# Mutating a minibinder against a Legionella histidine kinase

The surface this binder covers is mostly one helix, lined with leucines, an isoleucine and histidines, with charged residues at its edges and a phenylalanine on a neighbouring strand. It belongs to a sensory histidine-kinase / response regulator from Legionella.

Target sequence: MSQSMKQILLVEDELETRLIIHLMLHLRQFEVDFAEDGQAAVKMANNKKYDYILMDIGLPKLSGIDACIAIRNNEAQKMQLKVTPIIAISERVQLPEIEQCLEVGMNAILLKPIQPQCFERLITSLEKESSY

Starting binder, 94 residues: SEEEANGLPPELQKHFRRYYQLVRLVVKLFFKQTKELGITSKEKLRQIWAVLREVSKGVIISDMKKKGFDEKGFKALDRALDKFDKIVEKRIEQ

Co-folded model of the target and the binder:
């Protein structure tokens, strides 16, 4: 019997980064949907249940921070027991940015370019938390 | 190849050359990461490439439409991807 693939929403507007991350995810048995901006990400997350969301926080139109806030508000309106893990991806990680991401309800931050081993360790850690 | 860009309007040629280099990078990383993961089955490698090829095509076509490419450009991309198919198959068979 085949196991159902985990669903991930990749929110990234840069063409090269999207394809590189997709390759990493596809090789690790994720099924990937793409959103090019924060507004699309909020709409897609509201219409489909994802196992993870990878969110570039420097998105055009609606920032990744604002998109996360909107997603968390939509989850609260639906009275969801467990929120979707949102992993920030960023070119730069400084303490104020980290604090802001965590404050709005993101679960983790990965620095671009994303190293596959860092992603794997993060997913394992997030799955341990959810099993409690 | 990059030569597929030569029949396009000059303003679009540089974008097409960038798409070509992007697919070349995807092929390079495909072989690097499948080797790192110990994927040796030729049939599995072909299946993975087929998915990567179609996703790459879709993402690039979406950008091409925003940049004003027409059917001549889309056909040039198809020809370039066909050449990458041959490169990938040759390396799989090695």

The binder meets this surface with its second and third helices. All structures and binding effects here are computed, and none is measured. Each design adds a mutation to the template, meaning the best binder so far, and is compared with it.

## L37R

Problem: Does L37R gain or lose predicted affinity?

Solution: It loses a great deal. In helix 2, binder L37 rests against target L27, and with arginine no reliable bound pose emerges. A charge probably suits this greasy contact poorly.

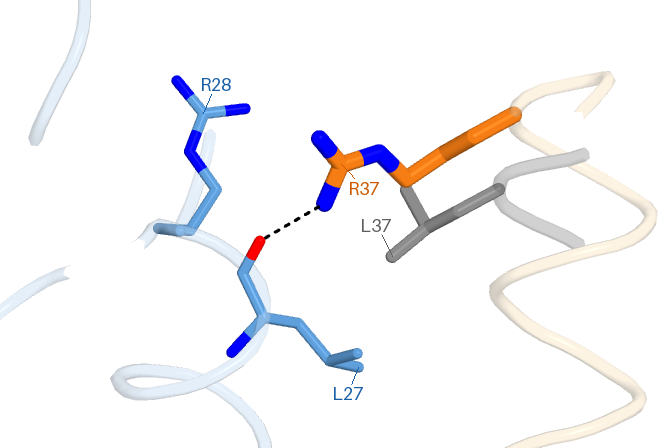
L37R beside target L27 and R28, with the old side chain gray, the new one orange and target residues blue. Dashes in these pictures mark polar contacts in a single prediction; the discussion ignores those that don't recur across predictions.

## K66E

Problem: Does predicted binding go down after K66E?

Solution: Yes, sharply. Binder K66, in helix 3, forms a salt bridge with target E36. The mutant cannot be placed with confidence, plausibly because glutamate turns that attraction into repulsion.

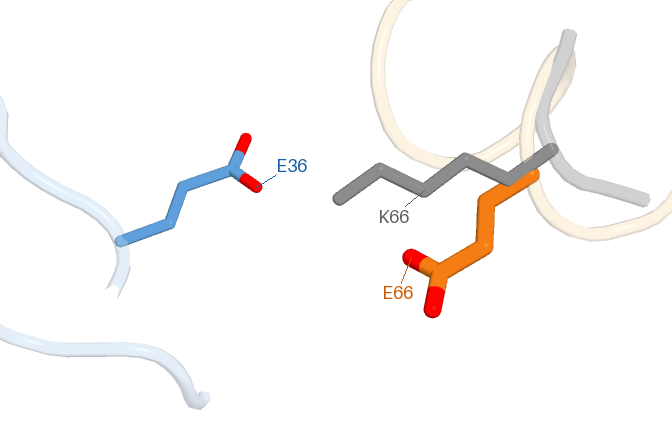
K66E with target E36.

## L52I

Problem: Where does L52I stand against the template in predicted binding?

Solution: Far ahead, and it becomes the template. Either side chain at this helix 3 position touches target L23 and H26. Elsewhere, binder I60 gains contact with target L19, and binder Q33 trades contact with target L23 for a hydrogen bond to R28. Branching closer to the backbone may seat the helices differently.

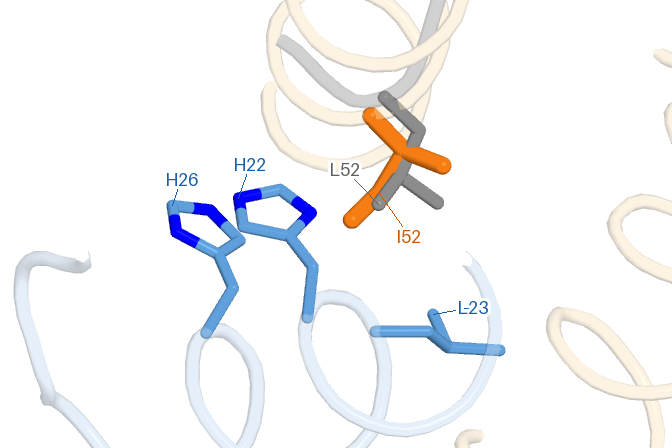
L52I with target H22, L23 and H26.

## I60E

Problem: Is I60E predicted to be the better binder?

Solution: No, far worse. Binder I60, in helix 3, leans on target L19, while the glutamate design has no dependable pose. Pressing a carboxylate against leucine likely strips away its water without offering a polar partner.

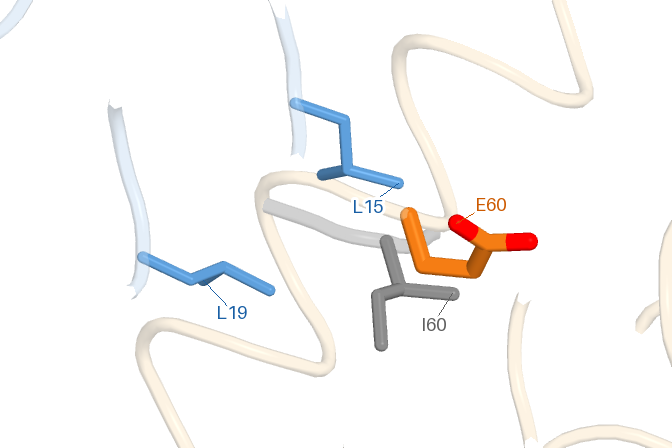
I60E with target L15 and L19.

## S56Y

Problem: Does S56Y improve the binder?

Solution: It appears not; predicted binding worsens greatly. Binder S56, in helix 3, only grazes target L19. Tyrosine presses against target L19 and H22, and hydrogen bonds to H22 and the backbone of L19 and L23. However, binder V26 loses its contact with target L19, so the bulky ring may crowd out the surrounding fit.

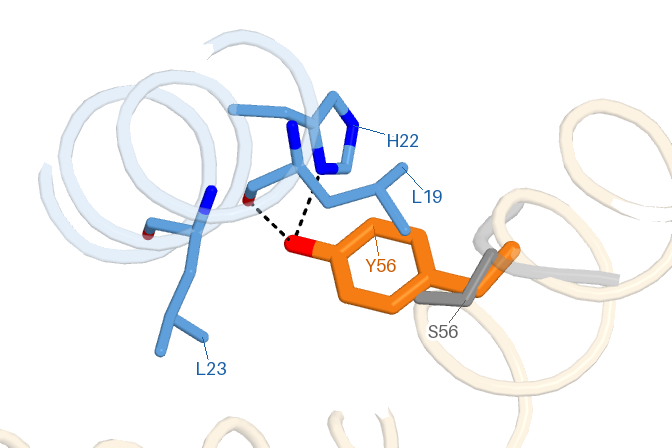
S56Y with target L19, H22 and L23.

## V59Q

Problem: Is V59Q expected to gain or lose affinity?

Solution: It gains, and becomes the template. Binder V59, in helix 3, touches target L15, R18, L19 and F34. Glutamine keeps the L19 and F34 contacts and hydrogen bonds to R18, while binder D63 picks up target L15. A longer side chain with a polar tip seems to suit this boundary between greasy and charged surface.

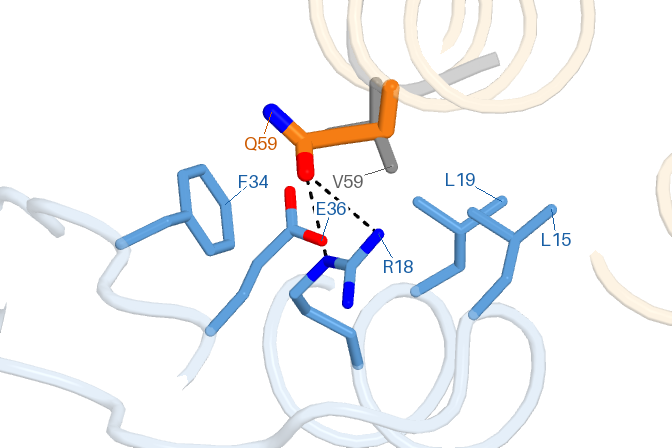
V59Q with target L15, R18, L19, F34 and E36.

## L29V

Problem: Does modelled binding drop after L29V?

Solution: No, it stays level, so the template keeps leucine. Binder L29, in helix 2, contacts target I20, and valine touches both I20 and L23. Either hydrophobic side chain appears adequate.

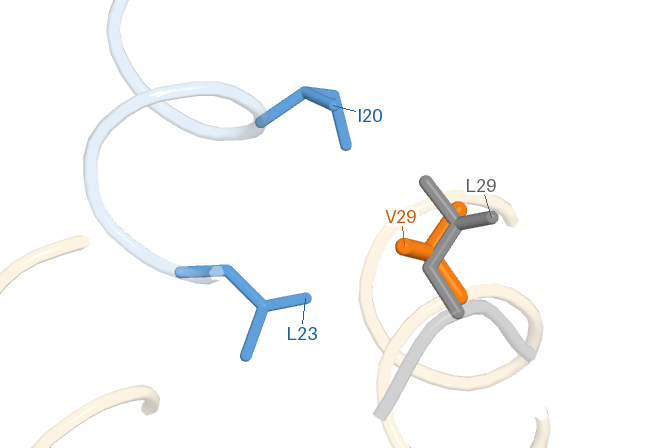
L29V with target I20 and L23.

## Q33M

Problem: How does Q33M rank against the template in computed binding?

Solution: Level with it, and glutamine stays. Methionine preserves this helix 2 position's contacts with target L23 and L27 but gives up the hydrogen bond to R28. That bond may be worth little, or the greasier side chain may compensate.

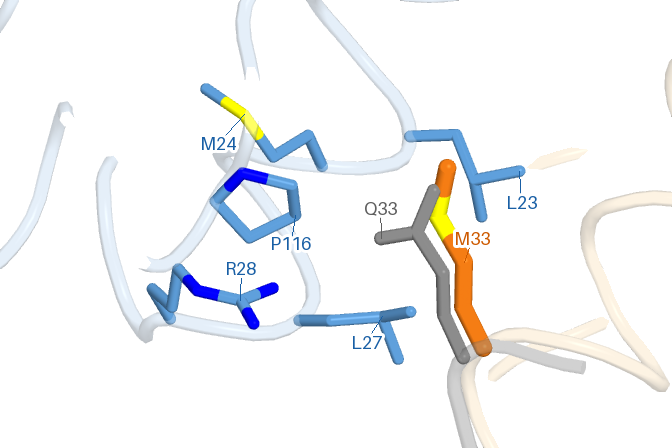
Q33M with target L23, M24, L27, R28 and P116.

## I48E

Problem: Is I48E predicted to bind better?

Solution: Yes, and it becomes the template. Glutamate keeps this helix 3 position's contact with target L27 and adds a hydrogen bond to target H26. Binder L29 now reaches target L23, and binder I52 meets target L27 as binder Q33 leaves it. The gain could reflect the bond or this repacking.

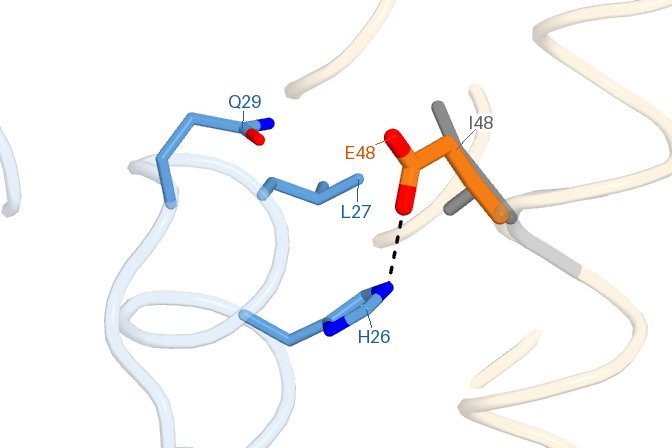
I48E with target H26, L27 and Q29.

## T34K

Problem: Is the binder improved by T34K?

Solution: Apparently not; predicted binding holds steady, and threonine stays. Binder T34, in helix 2, sits against target L27, which lysine only brushes. Binder F30 replaces Q33 against target L23, and binder E48 settles against target H26, so the shifts may cancel.

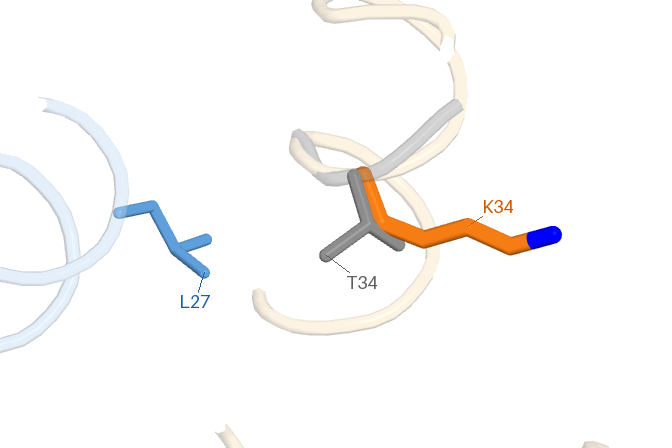
T34K with target L27.

## V55T

Problem: Does V55T raise or lower predicted affinity?

Solution: Neither, so valine stays. Both residues at this helix 3 position lie against target H22 and F34. Threonine has nearly valine's shape, which may matter more here than its added polarity.

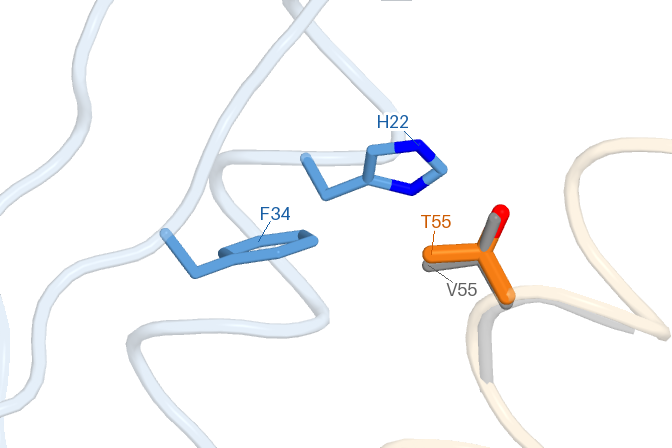
V55T with target H22 and F34.

## F30E

Problem: Does computed binding fall after F30E?

Solution: Yes, steeply. Binder F30, in helix 2, covers target L27, and glutamate leaves no trustworthy model of the complex. Replacing a nonpolar ring with a charge probably disrupts this hydrophobic patch.

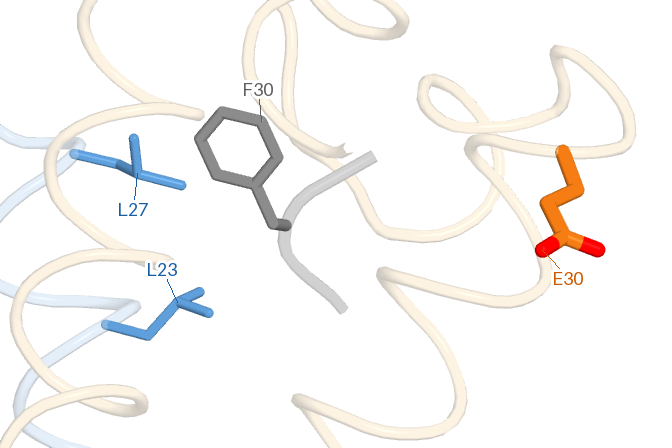
F30E laid onto the template's pose, with target L23 and L27.

## V51P

Problem: Where does V51P sit relative to the template in predicted binding?

Solution: Alongside it, and valine stays. Proline keeps this helix 3 position's contact with target H26, while binder L25 gains one with target E16. Proline often disturbs helices, and the contacts do not explain its tolerance here.

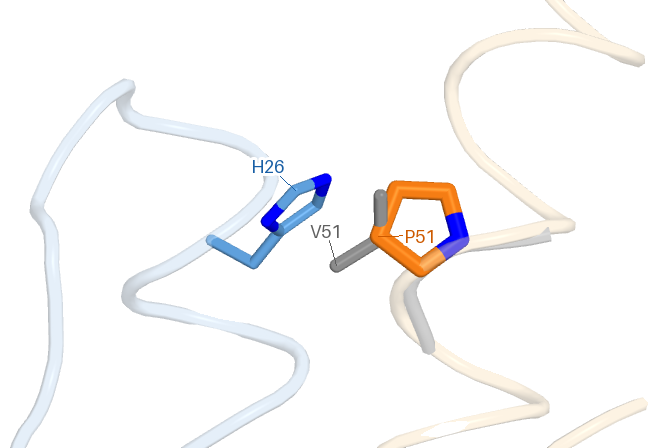
V51P with target H26.

## E48H

Problem: Is E48H expected to be the stronger binder?

Solution: No, comparable, so glutamate stays. Histidine retains the hydrogen bond to target H26 and the contact with L27, and also rests against H26. A negative charge seems unnecessary here.

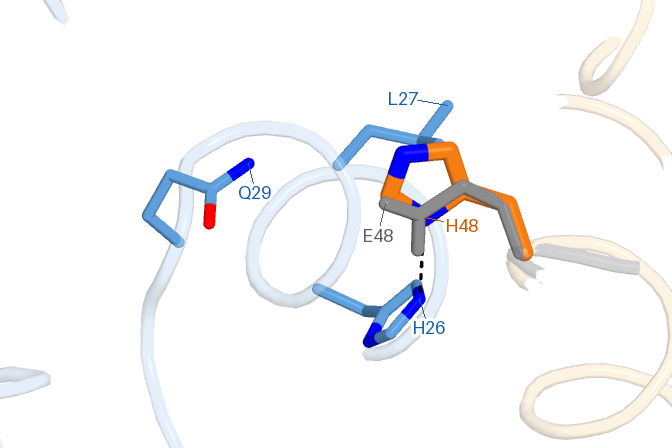
E48H with target H26, L27 and Q29.

## E48L

Problem: Does E48L make for a better binder?

Solution: It seems not; predicted binding is about the same, and glutamate stays. Leucine touches target H26 and L27 without the hydrogen bond, so that bond looks dispensable. Unlike the original isoleucine, glutamate, histidine and leucine all lack a branch next to the backbone, which may be their shared advantage.

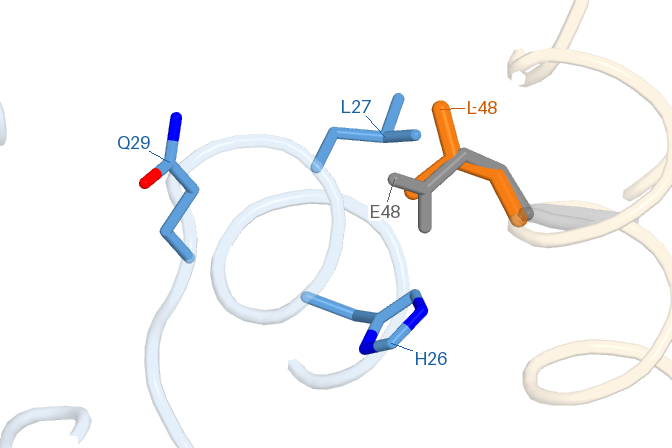
E48L with target H26, L27 and Q29.

## E36T

Problem: Does the binder gain or lose predicted affinity with E36T?

Solution: Neither, and the template stands. The binder's own E36, in helix 2, just skims target Q117, and threonine makes no lasting contact. There is probably little to lose at this edge.

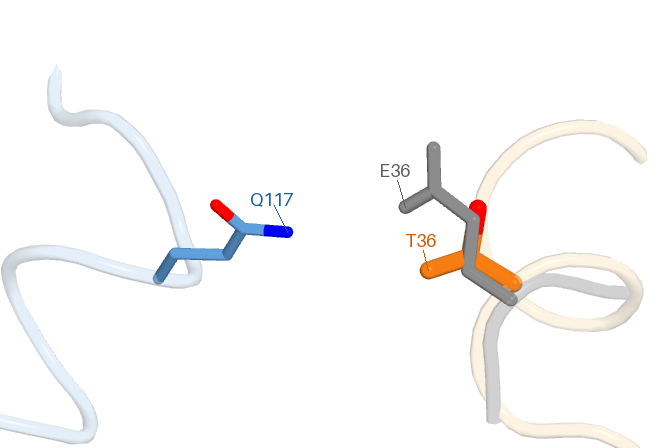
Binder E36T with target Q117.

## D63L

Problem: Does modelled binding weaken after D63L?

Solution: No, it stays level, and aspartate remains. Both side chains reach from helix 3 to target L15. Leucine looks the more natural partner, and the contacts do not explain why it adds nothing.

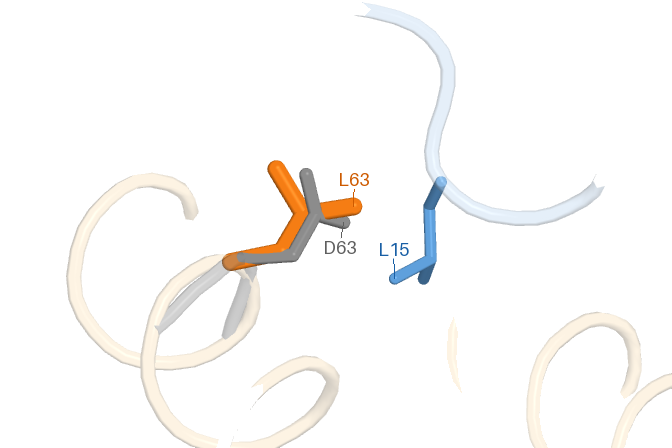
D63L with target L15.

## S62N

Problem: How does S62N compare with the template in predicted binding?

Solution: About even, so serine stays. Binder S62, in helix 3, only just reaches target E36, and asparagine holds no consistent contact. This position likely contributes little.

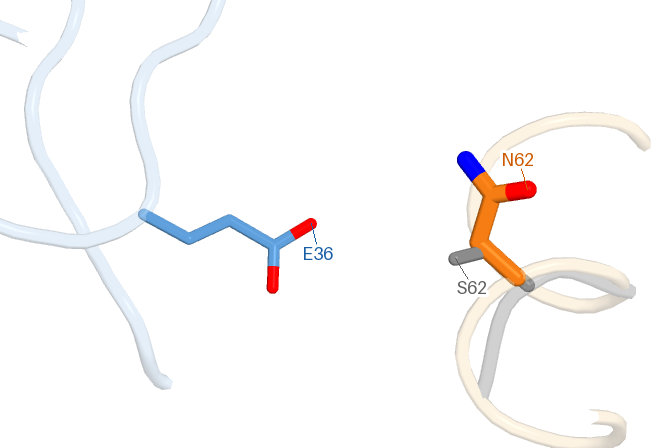
S62N with target E36.

## The resulting design

The best design overall carries L52I, V59Q and I48E, and is predicted to bind far better than the start.

Final sequence: SEEEANGLPPELQKHFRRYYQLVRLVVKLFFKQTKELGITSKEKLRQEWAVIREVSKGQIISDMKKKGFDEKGFKALDRALDKFDKIVEKRIEQ

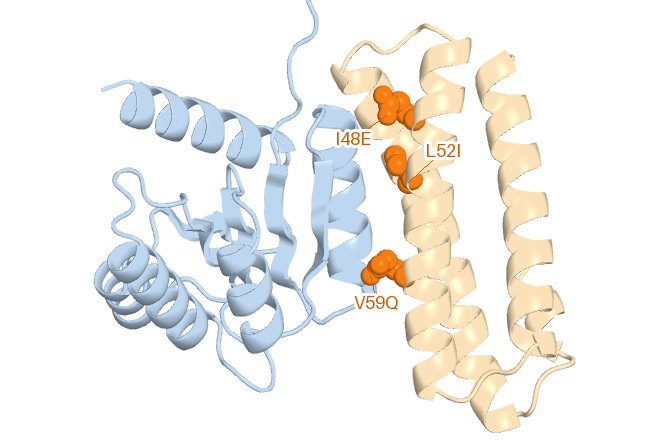
The final complex, with the target pale blue, the binder pale orange and side chains that differ from the start as orange spheres.

## What this target wants

The predictions favor nonpolar cover for the target helix, with binder F30 and L37 on target L27, and binder I60 on target L19. At binder position 52, against target L23 and H26, they strongly prefer isoleucine to leucine.

Around that core, they favor binder Q59 hydrogen bonding to target R18, and binder K66 pairing with target E36. At binder position 48, glutamate beats isoleucine, and histidine or leucine does about as well as glutamate. Binder positions 29, 33, 34, 36, 51, 55, 62 and 63 each tolerate the one alternative tried.

In the binder, the predictions argue against introducing charge at 30, 37 or 60, reversing the charge at 66, and replacing the small serine at 56 with a bulky tyrosine, even though it adds contacts.